Reading the interface of a minibinder against Exosporium protein C

The target is Exosporium protein C from Bacillales, and the sequence shown may be only one domain of it.

Target sequence: MTKLVDARTSQNASFVNSIFEPVLIFDEETVGQVGLAVGTAGPNLRVQLSGTVTVQLPLAPVLTTITIRVVRGTVETDQLVFSTSQTLDLAITGPQSISFVGSDFNPPIPGSGPLAYTAFISASAIGTARVGPESFNAVAFSD

Starting binder sequence, the first baseline: NNDDDGDDDDEEELERFIQNAKDYLKFLKSTDPSDISERDAVMIVVIIKQLAQIARRSGNPKFNRLMRRLERAARRFFARRAREKAQ

This is the structural model for those sequences.
């Protein structure tokens, strides 16, 4: 009944502290992008989206909320599918991981090319950095 | 004068950035430069640059004066750090 259509992964960093990418307050930054081959899809195509982003507060931190937005597409203005926000714990001096799971039910199949998903991060305050681990995945099923 | 809900949010946000700059000024004056990691040092530079950009955009003269003080303190802090690492 249910069949696997495609699965794609994006992994920027496998380990804690393996990267150091400051998050700038004025822009969203891409943390993952995948493209699914959905030409074999049957009815009721559905996509499970998941990922982890790991951030670190600066010295002398202030209240900071991290927002993750996942779009169907490749750019910030494409269709939003899922978003989550998490306020960081100011008492934690090391890395803090944010893991998420979302869904896209019955997305339109693109006329050409892959079904793309892109994850973006933003921060409400200056001074956070992405330090790893960091991944973004999509798995598509249909009947 | 404060009829617009948007003005309240913008003023509150600006005050948070001003307080952030004050906190970093105090931090730089009270911290031994050799006690911080290279990643923390890089992030301090990034923070100051972003705060300076916000202060310029705001047009707020007190914030711009504060940022000149913070930038001077940062130059002193990193000059001390460089001397300590050379030894």
């Amino acid at each position: 009944m249910t069949k696997l259509v495609d699965a794609r992964t994006s992994q920027n960093a496998s380990f804690v502290n393996s990267i150091f990418e400051p998050v700038l307050i004025f822009d969203e930054e891409t943390v993952g992008q995948v493209g699914l081959a959905v030409g074999t899809a049957g009815p009721n195509l559905r996509v499970q989206l998941s990922g982890t982003v790991t951030v670190q507060l600066p010295l002398a931190p202030v209240l900071t909320t991290i927002t993750i937005r996942v779009v169907r597409g490749t750019v910030e203005t494409d269709q939003l599918v899922f978003s989550t926000s998490q306020t960081l714990d100011l008492a934690i001096t090391g890395p803090q991981s944010i893991s998420f799971v979302g869904s896209d039910f019955n997305p339109p199949i693109p006329g050409s090319g892959p079904l793309a998903y892109t994850a973006f991060i933003s921060a409400s305050a200056i001074g956070t950095a992405r330090v790893g681990p960091e991944s973004f995945n999509a798995v598509a099923f249909s009947d | 004068n404060n009829d617009d809900d948007g003005d309240d949010d913008d003023e509150e946000e600006l005050e948070r950035f001003i307080q952030n700059a004050k906190d970093y000024l105090k931090f730089l004056k009270s911290t031994d430069p050799s006690d911080i990691s290279e990643r923390d040092a890089v992030m301090i530079v990034v923070i100051i640059k972003q705060l300076a950009q916000i202060a310029r955009r705001s047009g707020n003269p007190k914030f711009n004066r504060l940022m000149r003080r913070l930038e001077r303190a940062a130059r002193r802090f990193f000059a001390r750090r460089a001397r300590e690492k050379a030894q």

Every structure and every binding outcome described here is computed by a model, and none has been measured in a laboratory.

What happens if R57, on the binder's helix 2, gives way to another positively charged residue? The substitution is R57K. In the baseline, R57 lies against the target's F26.

Result: no real change is predicted, and the baseline stays as it is. K57 keeps the positive charge but has no lasting contact with the target. The contact between R57 and F26 therefore seems to contribute little.

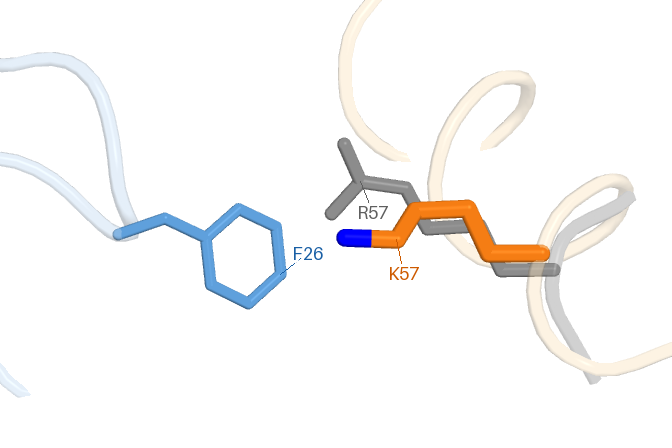
Close-up of R57K near the target's F26, with the old side chain in gray, the new one in orange and the target's residue in blue. Here and below, any dashes link polar atoms that lie close in one sampled model; only those that persist from model to model count as bonds in the text.

Now helix 1. Y24 rests on the target's L59 and A60, and its side chain hydrogen-bonds to the backbone of L59. What should we expect from Y24Q, which swaps an aromatic ring for a smaller polar side chain?

Result: the variant is predicted to bind better, and Q24 joins the baseline. This is surprising, because Q24 only grazes L59 and A60 and the hydrogen bond is gone. The contacts don't explain the gain.

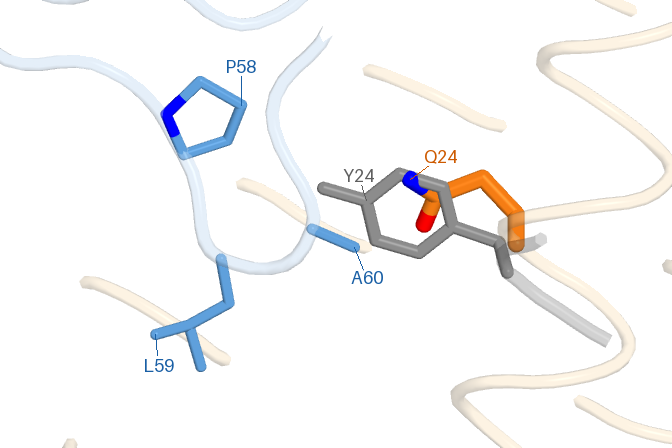
Close-up of Y24Q beside the target's P58, L59 and A60.

Back on helix 2, Q53 also touches the target's F26. Does a longer, charged side chain do more there? The substitution is Q53R.

Result: the variant ranks about level with the baseline, which is kept. R53 finds no stable partner on the target. R57 lets go of F26 while F17 picks it up, so one contact appears to replace another.

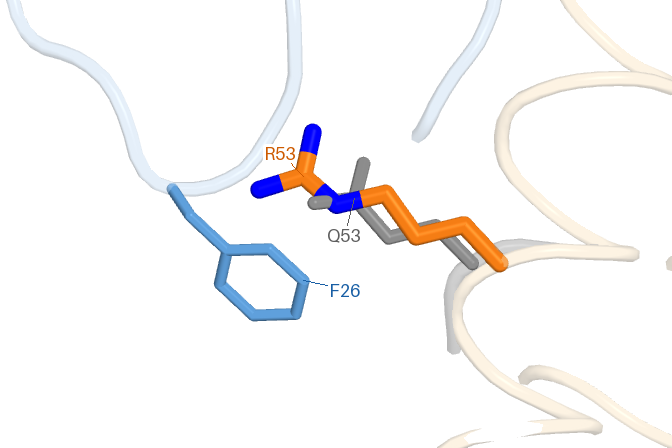
Close-up of Q53R near the target's F26.

The next variant carries two substitutions, L51Y + F78L. L51, on helix 2, sits against the target's I126, while F78, on helix 3, doesn't reach the target. Can the pair improve matters?

Result: a predicted gain, and both substitutions enter the baseline. Y51 still sits against I126, and L78 is as far from the target as F78 was. The two changes came together, so neither can be credited yet.

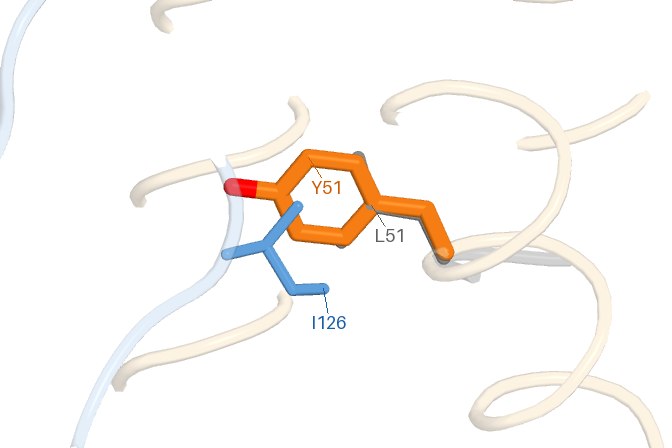
Close-up of L51Y beside the target's I126.

How much do two mild replacements matter in F27L + R39K? F27, on helix 1, covers the target's L59 and A60. R39, on helix 2, lies on F20 and hydrogen-bonds to the backbone of N17 and I19.

Result: the variant is predicted to bind far worse, and the baseline stands. L27 holds the same two neighbors. K39 still meets F20 but loses both hydrogen bonds, and F17 loses I126. The missing hydrogen bonds may be part of the reason, though the substitutions can't be separated.

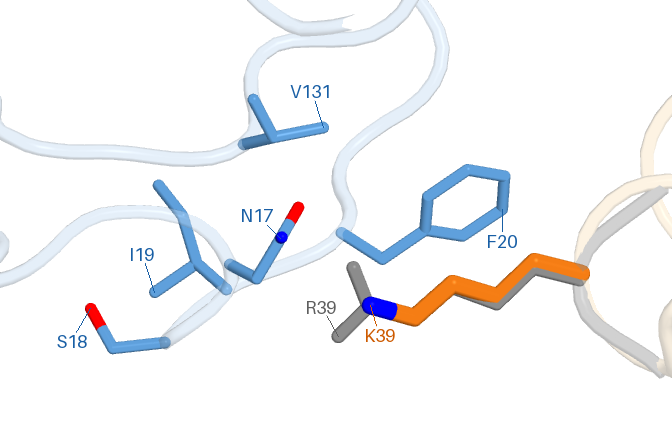
Close-up of R39K near the target's N17, S18, I19, F20 and V131.

Position 51 now holds a tyrosine against the target's I126. What if nearly all of that side chain is removed, with Y51A?

Result: this substitution is predicted to diminish binding, so Y51 remains. A51 is too short to keep a lasting contact, and the whole binder shifts on the target. F17 and N20 gain contacts around S124 and A125, but R39 loses its hydrogen bonds to N17 and I19, and M43 loses P22. The small side chain probably leaves I126 poorly covered.

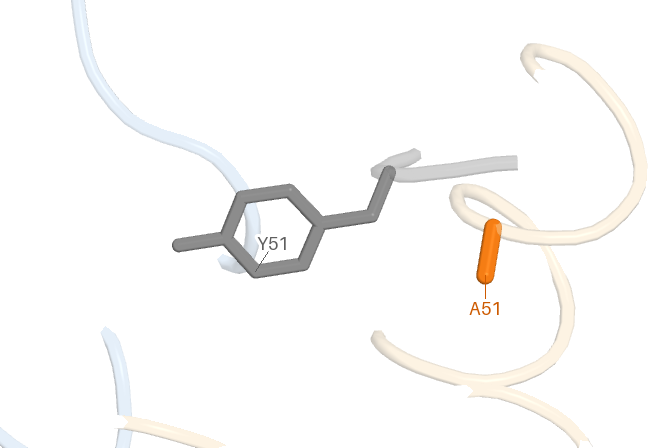
Close-up of Y51A, with the old binder laid onto the new pose and no target residue close enough to be drawn.

One turn of thought back along helix 2 is Q50, which touches the target's L24 and I126 and hydrogen-bonds to the backbone of I25. Would a large aromatic ring serve better, as in Q50Y?

Result: a large predicted loss, and the baseline is unchanged. Y50 still touches L24 and I126, but the hydrogen bond to I25 is gone. Q24 gains one to the backbone of A60, which doesn't make up for it. The likely lesson is that the polar link to I25 matters more than extra bulk.

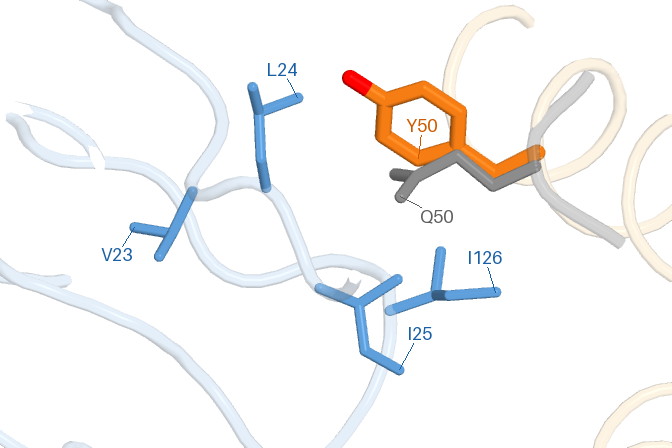
Close-up of Q50Y beside the target's V23, L24, I25 and I126.

M43, on helix 2, reaches four target residues: F20, P22, G127 and A129. What is left if M43G takes the side chain away entirely?

Result: the variant ranks far lower, and M43 stays. The model can no longer settle on a reliable way to place the binder. Glycine offers no side chain to cover the greasy F20 and P22, and it also tends to loosen a helix, so either effect could contribute.

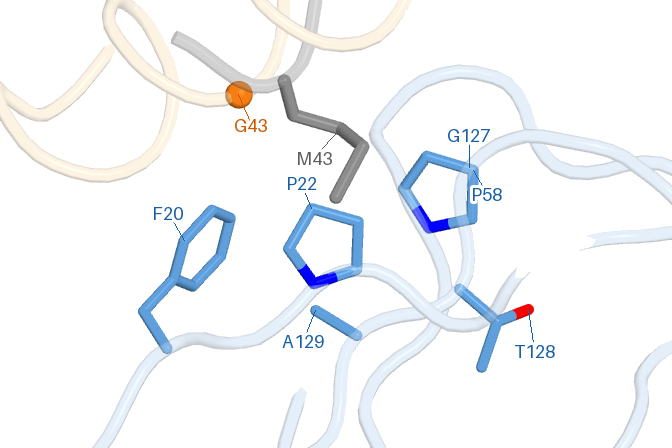
Close-up of M43G near the target's F20, P22, P58, G127, T128 and A129.

F17, on helix 1, nestles against the target's I25 and I126, and V46, on helix 2, touches P22. What does F17D + V46I do, putting a negative charge at one site and a slightly larger greasy side chain at the other?

Result: the pair is predicted to bind worse, and neither substitution is kept. D17 has no lasting contact with the target, while I46 still touches P22. R39 gains a hydrogen bond to N17. A charged side chain is a poor match for two isoleucines, which makes F17D the likelier culprit, but the variant doesn't prove it.

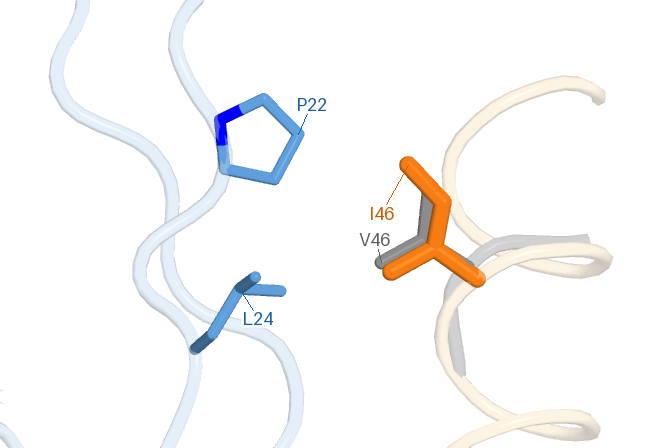
Close-up of V46I near the target's P22 and L24.

E13, on helix 1, has no contact with the target. Can reversing its charge with E13R create a useful one?

Result: binding is predicted to stay about the same, and E13 is retained. R13 just brushes the target's I25. So slight a touch to a greasy residue probably offers little to a charged side chain.

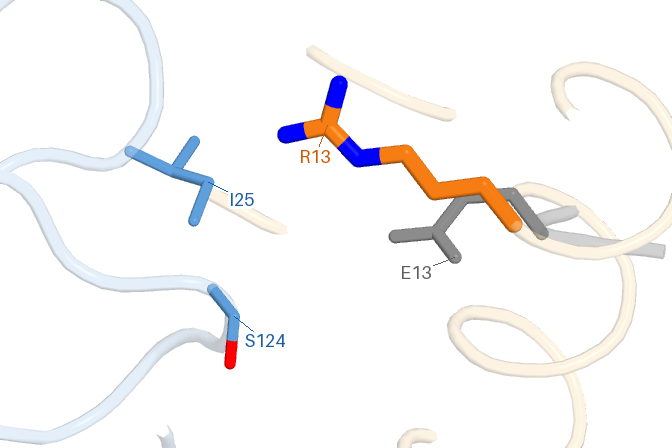
Close-up of E13R near the target's I25 and S124.

Return to Y51. Phenylalanine keeps the aromatic ring and drops only the hydroxyl group. Is the ring enough, in Y51F?

Result: the variant ranks lower than the baseline, so the tyrosine stays. F51 still sits against the target's I126, but nearby I47 loses P58. The hydroxyl appears to help, although no hydrogen bond from it to the target is seen, so its role remains unclear.

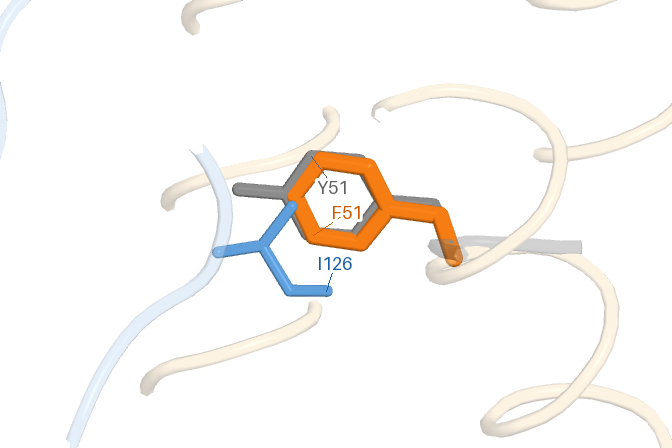
Close-up of Y51F beside the target's I126.

I47, on helix 2, touches the target's P58, I126 and G127. Does a bigger, aromatic side chain cover them better, as in I47Y?

Result: a predicted loss, and I47 is kept. Y47 holds on to I126 but no longer meets P58 or G127. A new hydrogen bond from Q24 to the backbone of A60 doesn't rescue the variant. Tyrosine is probably too bulky for this spot.

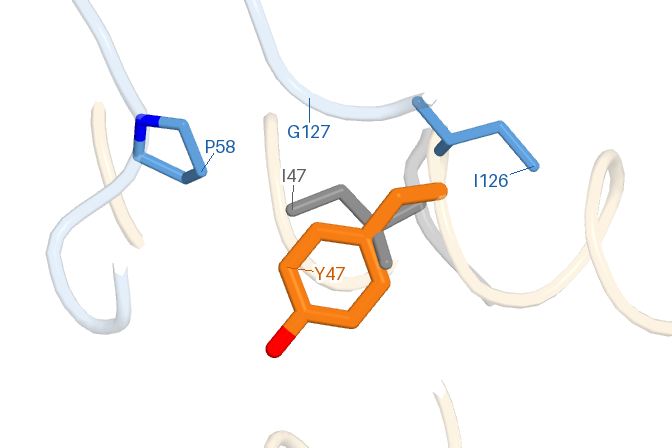
Close-up of I47Y near the target's P58, I126 and G127.

What if position 51 goes back to the leucine it began with, while L78 stays in place? That is Y51L.

Result: binding is predicted to be far worse, and Y51 holds its place. L51 only skims the target's I126. With L78 unchanged, this comparison isolates position 51 and shows that tyrosine is favored there over leucine. The broader aromatic side chain probably covers I126 better.

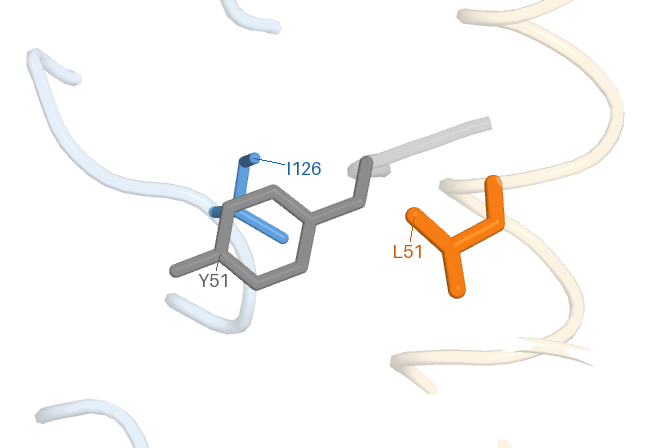
Close-up of Y51L beside the target's I126, with the old binder laid onto the new pose.

F17 had a negative replacement earlier. Does a positive one fare differently, in F17R + V42T? V42, on helix 2, touches the target's F20.

Result: this variant also is predicted to diminish binding, and the baseline continues. R17 barely meets I25 and loses I126, while T42 keeps F20. I54 gains a contact with I25. Again the charge looks ill suited to greasy neighbors, though V42T may share the blame.

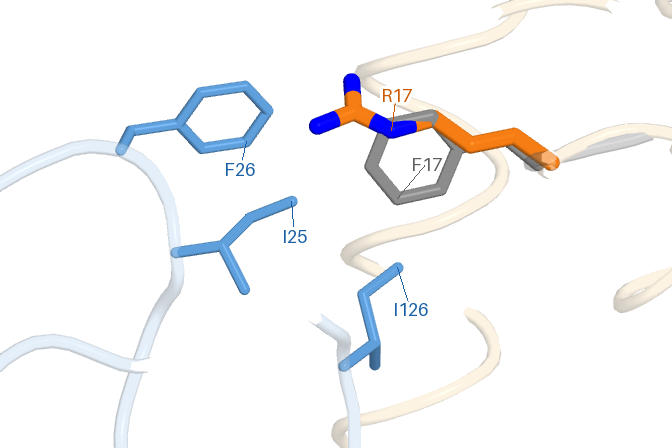
Close-up of F17R near the target's I25, F26 and I126.

Next come two sites at the margin, in E13P + I36T. E13 still has no target contact, and I36, in the loop between helices 1 and 2, touches the target's L59. Does either matter?

Result: the variant ranks level with the baseline, which is left alone. P13 touches nothing on the target, and T36 has only a glancing contact with L59. The greasy contact from I36 seems to be dispensable.

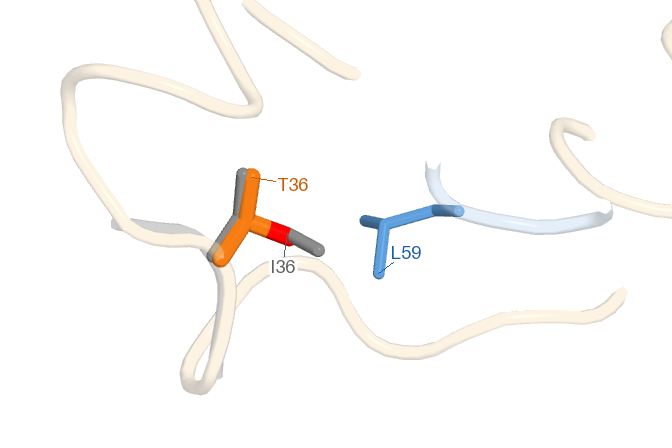
Close-up of I36T near the target's L59.

F27 and R39 are tested together once more, this time with larger changes in character: F27H + R39E. Can a less greasy ring and a reversed charge do the same work?

Result: the variant is predicted to bind far worse, and both original residues stay. The model finds no dependable placement, so the new contacts can't be read. Swapping R39's positive charge for a negative one is a plausible cause, but F27H could be equally responsible.

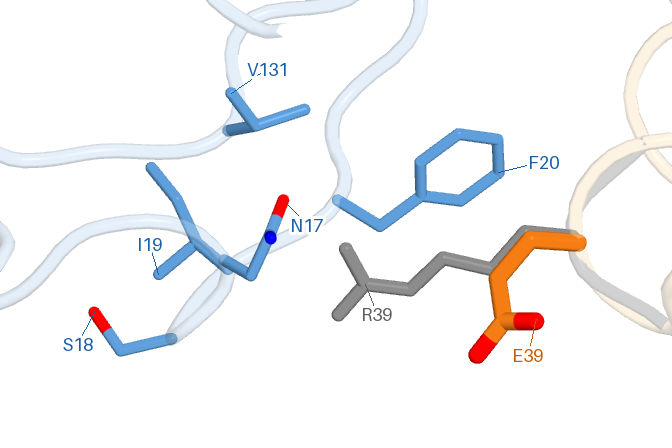
Close-up of R39E near the target's N17, S18, I19, F20 and V131, with the variant laid onto the earlier design's pose.

Q50 failed to yield to tyrosine. Would a compact greasy residue suit it, in E13R + Q50I?

Result: a large predicted loss, and the baseline is kept. No trustworthy pose emerges. E13R made no difference on its own, so suspicion falls on Q50I. Isoleucine has no polar group in its side chain and can't make the hydrogen bond to I25.

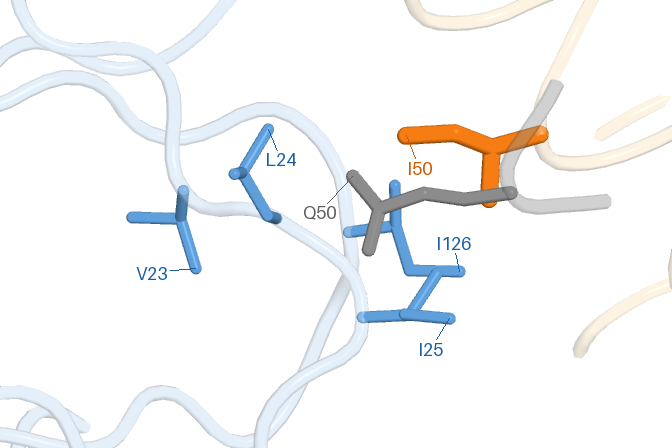
Close-up of Q50I near the target's V23, L24, I25 and I126.

At the far end of helix 2, consider Q53K + I54A. In the current baseline Q53 has no lasting target contact, while I54 touches the target's F26 and I126. Is it wise to add a charge and trim a greasy side chain at once?

Result: the variant is predicted to boost binding, and K53 and A54 both enter the baseline. K53 now lies along F26. A54 keeps F26 but gives up I126. R16 gains a hydrogen bond to the backbone of S124, while R39 loses those to the backbone of N17 and I19, and V42 leaves F20. With contacts both won and lost, the cause isn't clear, and the credit is shared.

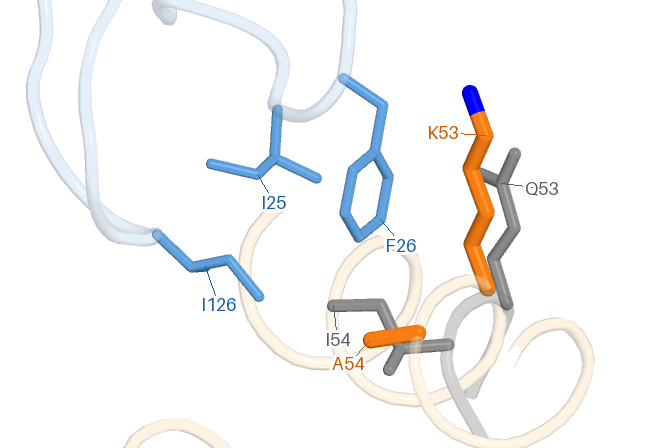
Close-up of I54A + Q53K near the target's I25, F26 and I126.

R39 now hydrogen-bonds to the target's N17 and lies on F20, and K53 covers F26. What follows from replacing both charges, in R39Y + K53V?

Result: the variant ranks lower, and R39 and K53 remain. Y39 is well occupied, touching F20, Q56 and A129 and hydrogen-bonding to the backbone of Q56. V53 still meets F26. Yet M43 loses P22 and Q50 loses I25. New contacts at one site evidently don't guarantee a better prediction, and the two substitutions can't be told apart.

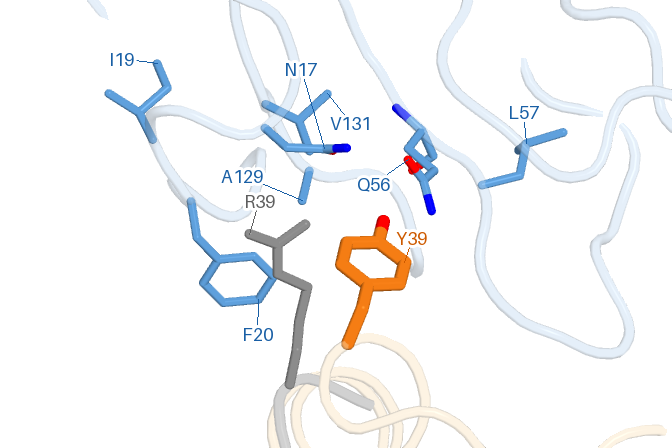
Close-up of R39Y near the target's N17, I19, F20, Q56, L57, A129 and V131.

The best design overall is therefore the baseline carrying Y24Q, L51Y, F78L, Q53K and I54A. It is predicted to bind far better than the starting design, with a confidently modelled interface.

Best design sequence: NNDDDGDDDDEEELERFIQNAKDQLKFLKSTDPSDISERDAVMIVVIIKQYAKAARRSGNPKFNRLMRRLERAARRFLARRAREKAQ

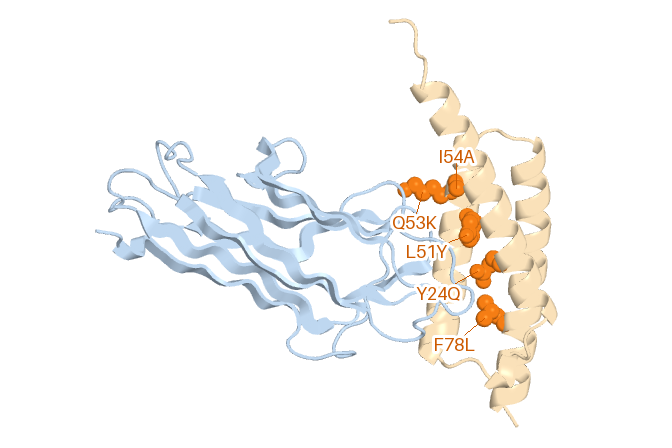
The whole complex, with the target in pale blue, the binder in pale orange and the side chains that differ from the start as orange spheres.

What does this target want from a binder? The predictions favor a greasy core from helices 1 and 2. M43 should keep a substantial side chain over F20, P22 and G127, and glycine should be avoided there. I47 suits its place by P58, I126 and G127 better than tyrosine does. F17 belongs against I25 and I126, and both charged replacements ranked lower, though each came with a second substitution.

Polar groups matter at chosen points. Q50 is best left as glutamine, whose hydrogen bond to the backbone of I25 was lost with tyrosine and is impossible for isoleucine. Y51 is the clearest preference: alanine, phenylalanine and leucine all ranked lower in its place. Keeping F27 and R39 together is the safe choice, since both variants that changed the pair were far worse, but their separate shares are unknown.

Near F26, K53 with A54 is favored as a pair. At position 24, glutamine is preferred to tyrosine for reasons the contacts don't reveal. Positions 13, 36 and 57 tolerated the changes tried, so they are freer places to vary. Above all, the predictions advise against judging a substitution by its number of contacts alone.